Mutating a minibinder against a Massilia PEP-CTERM protein

The target is a PEP-CTERM protein-sorting domain-containing protein from Massilia sp. CF038. The site of interest is made mostly of beta strands and the loops around them.

Target sequence: MIMTLKKILFSLLAVASIGTASATPISVDEAYKTSAVAIVSTGTVFSFLINAGDDFVAGNDTFTSGSLFLRLSDPLKGNETYTFILGAEAGAQKFTKNGNNNVNNGNNAVDHEVVLNAHSLASLSENGFLQVFLKVNNGGNYSFEGATLQAEGNRVPEPFTLALMGVALAGVGVARRRK

The binder is a 77-residue minibinder that starts as: LKKFLKFLNEEGIEFIAEGDGEFYVKPKVDAKYPKEYKKPIEKIEEFFRKNREKLKNMSDDEFVEFRQEFSKELEKL

Predicted structure:
């Protein structure tokens, strides 16, 4: 009697495992290098898109965490601040970064990490890219040199893959009937 | 709207409004690009030009509003 219950439980677990094995972990690490040179004037507004990569599958991929690394250099002194908005949707993620560096005459670029919130992740998952808006708030000299998108998530199988698994399972059933 | 944003991404198109009031698009939109994308880009250029003086002295709150207005203009395309 106990052995029969264990067999039933294992059978249910096996069926549940088949259903739960449909999603595959994904990750992206995509760099964007701007064609713009220096963005130095107060009030400068700049907009670009950063891509989730060539492997992104619309409708199947969902990003659940990630960061945007904004590479800024300030080759001169100054106390510049920059306002960013991620995405064109209502409620898009907004933040401000201080570009103040202590590097004199250096050509040192610094990455500013931004953890993507739910709005940014949804925009990235829906579109396969993230639109970035940037504004220079006060005067100074800096260069936006690029960005890196790092995100992780899940991919569901394509319908063709599920169909192929169905054909394979049907094939097993036919083989069992050969007796 | 999604097709337009995808086109901007694939072509690497950047919109730049300088603090002195100059606006330009990089790379320059080619004559071979479909009319359905050239007209929206021209409307974006006009939207930036109309707001040129506002862009010179824009606060963070005005920037949020500008982006929202920009998004509304995109949805009309």

Every structure and outcome here reflects a computed view of the interface, not a laboratory measurement. Each mutant is built on the working design, the best one so far, and compared with it. Mutations are always in the binder.

The first mutant combines L5I in helix 1 with D60N in helix 3. The starting design has no reliable placement on the target, so neither original residue has contacts to describe. The mutant is predicted to bind more loosely, and the start is retained. It has no settled placement either, leaving no structural explanation.

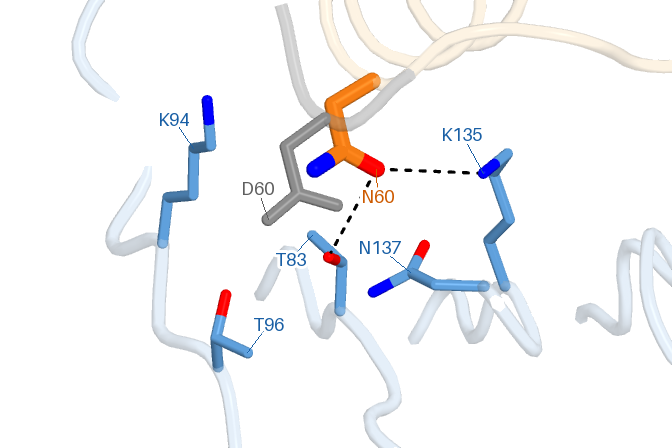
D60N near target T83, K94 and K135, with the old side chain gray, the new one orange and target residues blue. In every panel, a dashed line is a polar contact in that particular model; the discussion ignores those that don't recur across predictions.

Next, A17F enlarges an alanine in strand 1, again with no contacts to go on. Predicted affinity turns out higher, and this becomes the working design. The binder now takes a definite position, with a backbone hydrogen bond from F17 to target V45, as in strand pairing. Alanine could make that bond too, so the ring probably helps indirectly, perhaps by steadying the strand.

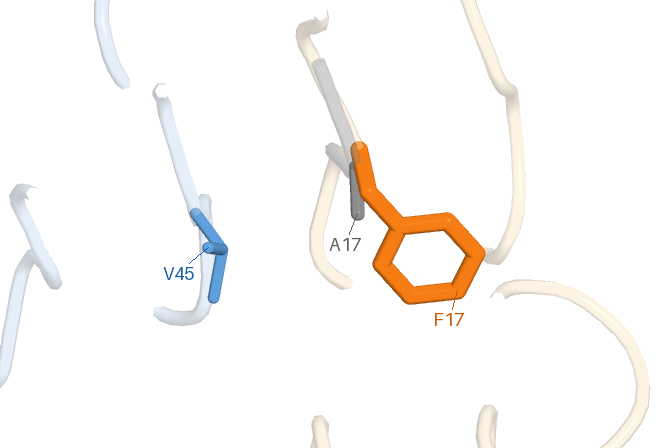
A17F beside target V45.

F17V and D60H come together. F17 has its backbone bond to target V45, while D60 rests against target T83, hydrogen bonds to it and forms a salt bridge with target K135. Modelled binding is far worse, and both are discarded. The binder no longer docks convincingly. Valine suits strands, so lost bulk at 17 or lost charge at 60 seems the likelier cause, but the two cannot be separated.

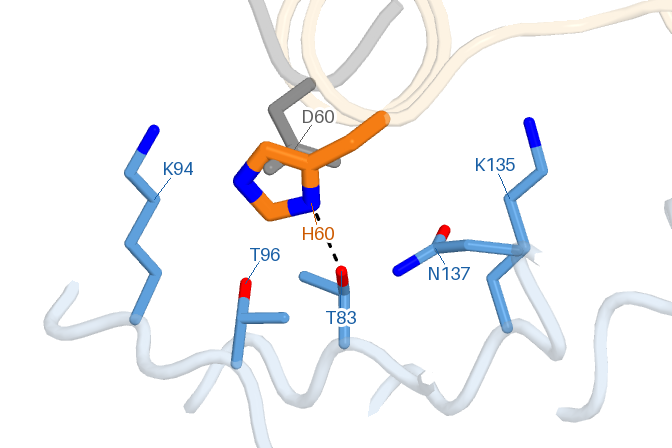
D60H among target T83, K94, T96 and K135.

D60L changes only that aspartate, the partner of target T83 and K135. The interface is expected to become weaker, so D60 stays. The mutant's position is uncertain. Leucine is similar in size but has neither charge nor side-chain hydrogen bonding, which suggests that this patch of threonines and lysines favors a carboxylate.

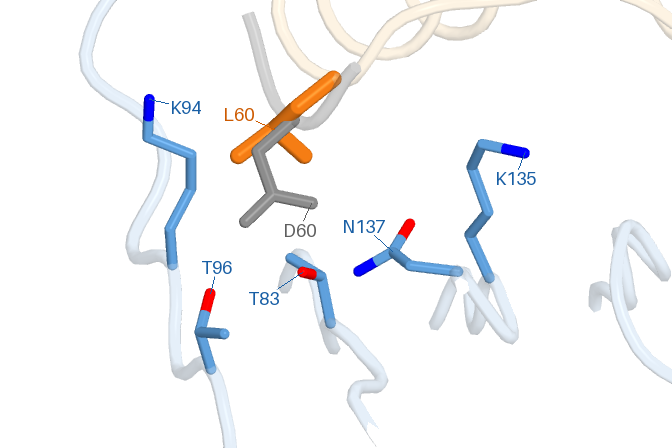
D60L with target T83, K94, T96 and K135.

R67K alters a helix 3 arginine that lies against target I85, A88 and F133 and hydrogen bonds to the backbone of G87, A88 and E89. The prediction is a tighter binder, and K67 is carried forward. Lysine keeps target I85 and F133 and the bonds to G87 and A88, and adds one to Q131. Elsewhere, binder K2 gains a salt bridge with target E126, and binder G19 and L55 reach target T44 and V45, respectively. The smaller side chain may let the whole binder seat differently.

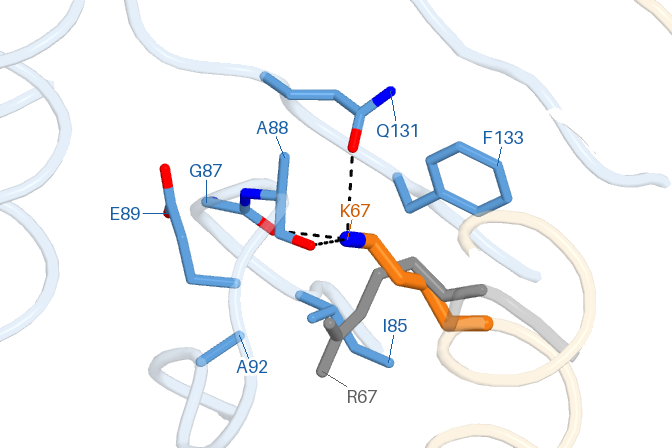
R67K beside target I85, G87, A88, Q131 and F133.

N9L is paired with G12P. N9, in helix 1, touches target L49, N51 and F129 and hydrogen bonds to N51, while the loop residue G12 only grazes target Y32. Computed affinity turns out far lower, and neither is kept. No dependable complex emerges. Leucine cannot make the amide's hydrogen bond, and proline restricts a flexible loop, so either could be responsible.

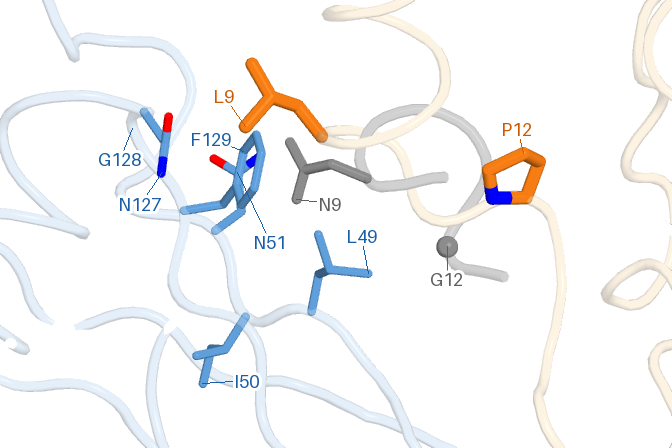
N9L and G12P laid onto the earlier design's pose, near target L49, N51 and F129.

The next mutant carries D20E, K67R and F70L. The loop residue D20 brushes target S41, K67 holds the contacts just described, and F70 in helix 3 leans on target F133. Predicted binding is better than the working design's, so all three are adopted. E20 has no persistent contact, R67 meets target I85, A88 and F133 and bonds to Q131, and L70 still touches F133. Binder E14 now reaches target F48, and binder F15 reaches target S47 and F133. A smaller residue at 70 may make room for strand 1, though this mutant alone cannot assign the credit.

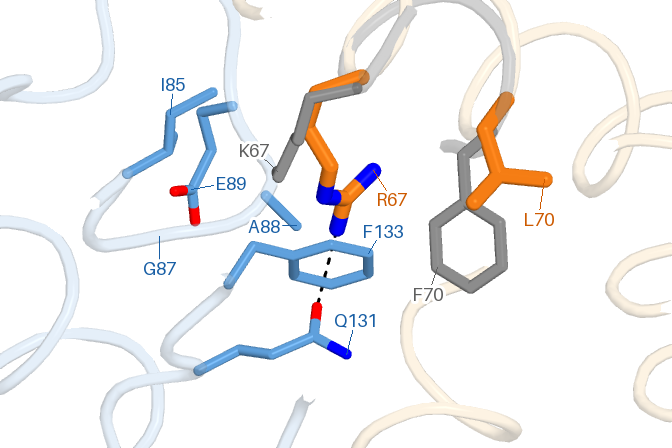
K67R and F70L with target I85, A88, Q131 and F133.

F63Y adds a hydroxyl to a helix 3 ring nestled among target V45, T83, I85, F133, L134 and K135. The modelled interface becomes far weaker, and F63 stays. The binder loses its defined position. Presumably this snug, largely nonpolar spot offers the hydroxyl neither room nor a partner to make up for the water it leaves behind.

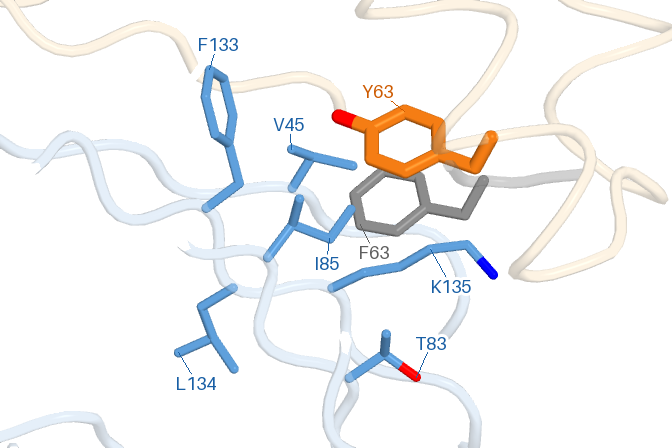
F63Y among target V45, T83, I85 and F133.

L5V shortens a helix 1 leucine that rests on target F129. The mutant is predicted to be a far looser binder and is dropped. It cannot be placed reliably. Valine has less reach and, being branched at the beta carbon, suits a helix less well; either could undermine this contact.

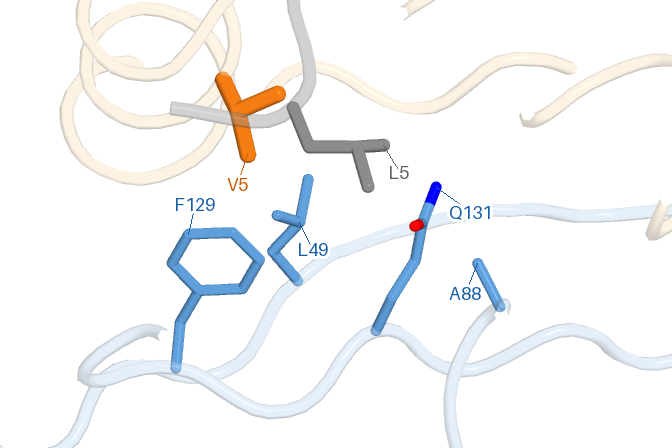
L5V near target L49, F129 and Q131.

E14Q and G19P lie at either end of strand 1. E14 hydrogen bonds to target Y32 and T34 and lies against F46 and F48, while G19 bonds through its backbone to target T44. Expected affinity comes out higher, and both join the working design. Q14 keeps the same contacts, P19 trades the hydrogen bond for packing against target G43 and T44, and binder M58 picks up target K135, although binder K56 leaves target T42. A neutral amide may sit more comfortably beside aromatic rings, or proline may usefully stiffen the loop.

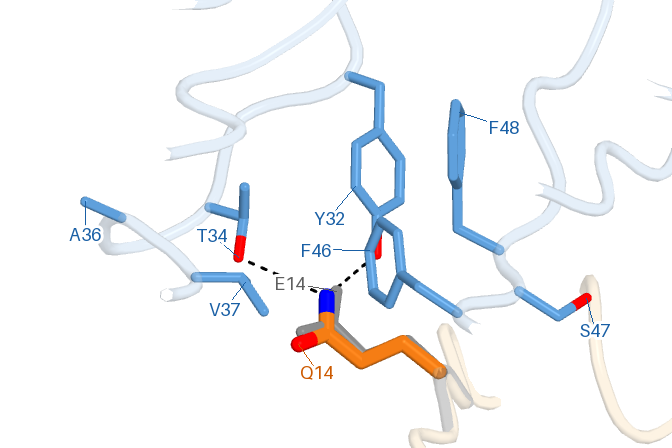
E14Q with target Y32, T34, F46 and F48.

L70F restores the original ring where leucine touches target F133. Computed binding is far worse, so L70 remains. The ring still meets F133, and binder D60 and R67 even regain earlier polar contacts. However, binder K2, N9 and Q14 lose target E126, F129 and F46, respectively. This single change shows that leucine is preferred in this background, plausibly because extra bulk levers helix 1 and strand 1 out of their best positions.

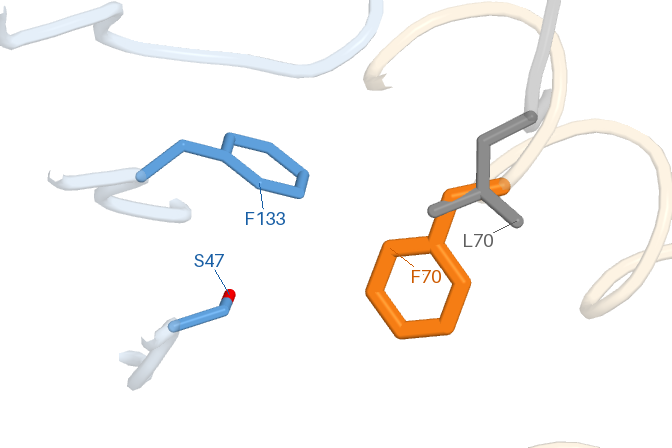
L70F beside target S47 and F133.

F15I, P19Y and L55H are tried together. F15 pairs its backbone with target S47 and contacts S47 and F133, P19 sits on target G43 and T44, and L55 in helix 2 covers target G43 and V45. The interface is predicted to become far weaker, and none is retained. With no trustworthy complex, the cause is unclear, but all three alter packing along the target strand that the binder pairs with.

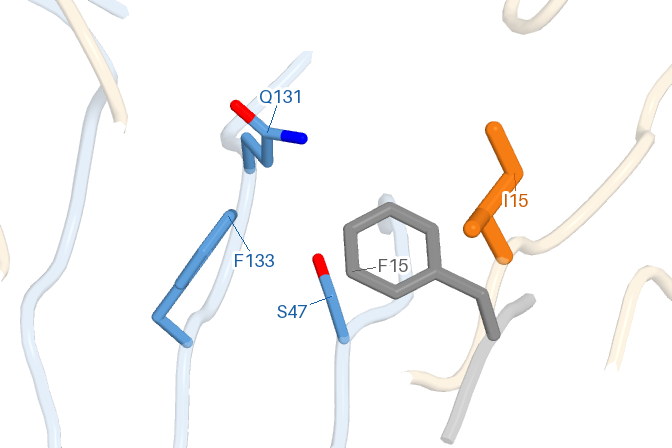
F15I laid onto the earlier design's pose, with target S47, Q131 and F133.

Another mutant combines L5I, F63A and S71N. L5 touches target F129, F63 fills its site around target I85 and F133, and S71 in helix 3 bonds to the backbone of target A88. The prediction is a far looser binder, so the working design stands. The binder shifts: I5 adds target L49 and N51, N71 lies against target A88, A63 retains only target F133, and K2 loses its salt bridge. Removing the ring is the obvious suspect, though it is not tested alone.

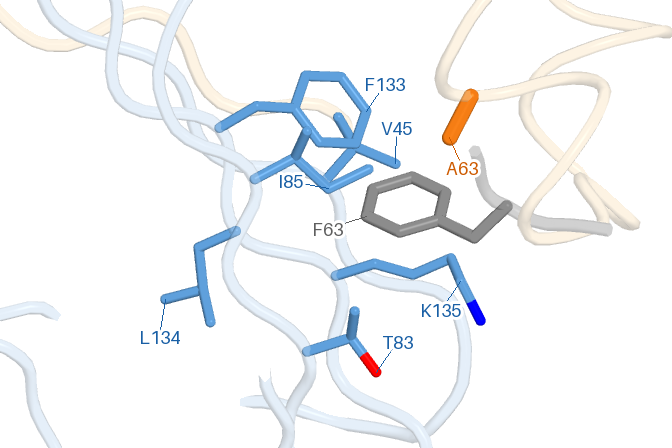
F63A among target V45, T83, I85 and F133.

L8F comes with E53D. L8 in helix 1 contacts target L49, whereas E53 in helix 2 has no lasting contact with the target. Predicted affinity turns out higher, and both are kept. F8 stays on target L49 and D53 remains unengaged; binder K56 recovers target T42, while binder N9 lets go of L49. The larger ring may cover that leucine better, but the contacts do not clearly explain the gain.

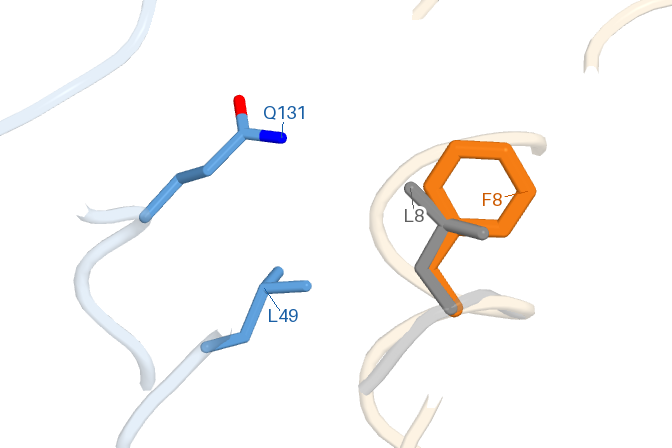
L8F beside target L49 and Q131.

K2L and V64F replace the helix 1 lysine that pairs with target E126 and a helix 3 valine touching target I85 and K94. Modelled binding is worse, and both are set aside. L2 only skims target N127 and F129. F64 adds target G91 and A92, but binder K56 and M58 lose their packing against target T42 and K135. The missing salt bridge, or crowding under helix 3, may outweigh the added contact.

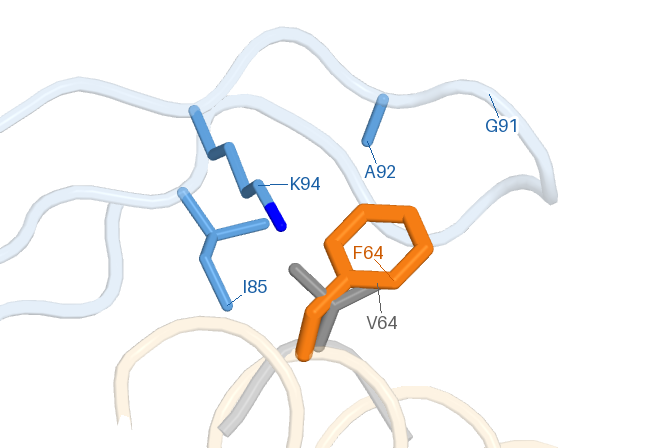
V64F with target I85, G91, A92 and K94.

I16R, E18L and D60Y span strand 1 and helix 3. I16 lies on target T44 and F46, E18 scarcely reaches T44, and D60 now bonds to target T83 and T96 and touches K94. The interface is expected to become weaker, so none is adopted. R16 keeps target T44 but leaves F46 for V37 and the A38 backbone. L18 settles on target T44, and Y60 covers target T83, K94 and T96, exchanging the threonine hydrogen bonds for one to the K94 backbone. These new contacts may be poor substitutes for the old ones.

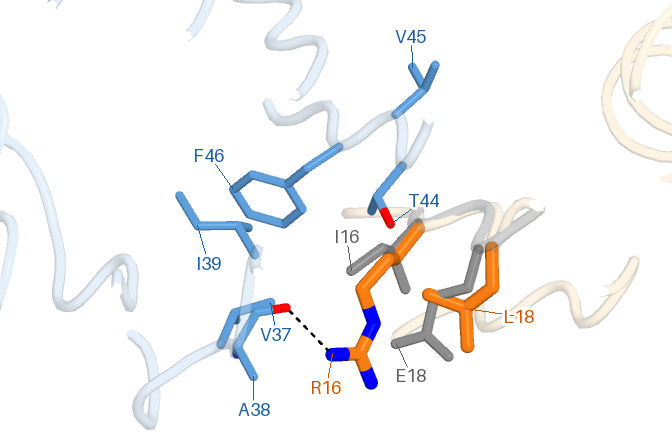
I16R and E18L near target V37, A38, T44 and F46.

The best design overall is the one reached with L8F and E53D. It carries L8F, E14Q, A17F, G19P, D20E, E53D and F70L, with position 67 back at arginine. Its interface is confidently modelled, and it is predicted to bind far better than the start.

Final sequence: LKKFLKFFNEEGIQFIFEPEGEFYVKPKVDAKYPKEYKKPIEKIEEFFRKNRDKLKNMSDDEFVEFRQELSKELEKL

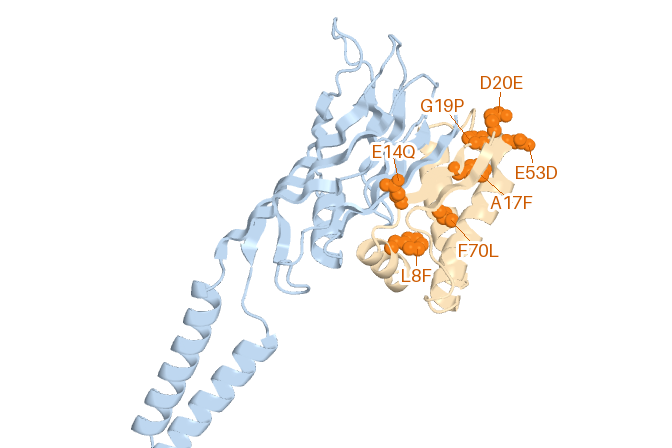
The whole final complex, with the target pale blue, the binder pale orange and side chains that differ from the start as orange spheres.

For this target, the predictions favor a binder that pairs a strand with target V45 and S47 and lays a helix across I85 and F133. The strand bonds through the backbones of binder F15 and F17, with phenylalanine preferred over alanine at 17. Polar Q14, nonpolar I16 and P19 support it, although none was tested alone. On helix 3, the favored residues are phenylalanine at 63, leucine at 70, a long positive side chain at 67, and aspartate at 60 facing the target's threonines and lysines. Helix 1 completes the interface, with nonpolar L5 and F8 on target F129 and L49, the N9 amide on target N51, and positive K2 opposite target E126.

The predictions argue most directly against tyrosine at 63, phenylalanine at 70, valine at 5 and leucine at 60. Combined mutants also counsel against shrinking F17 or F63, replacing D60 with other uncharged residues, and trading the polar contacts of K2 or N9 for hydrophobic ones. They favor side chains whose size and polarity let the strand and both of these helices sit on the target at once.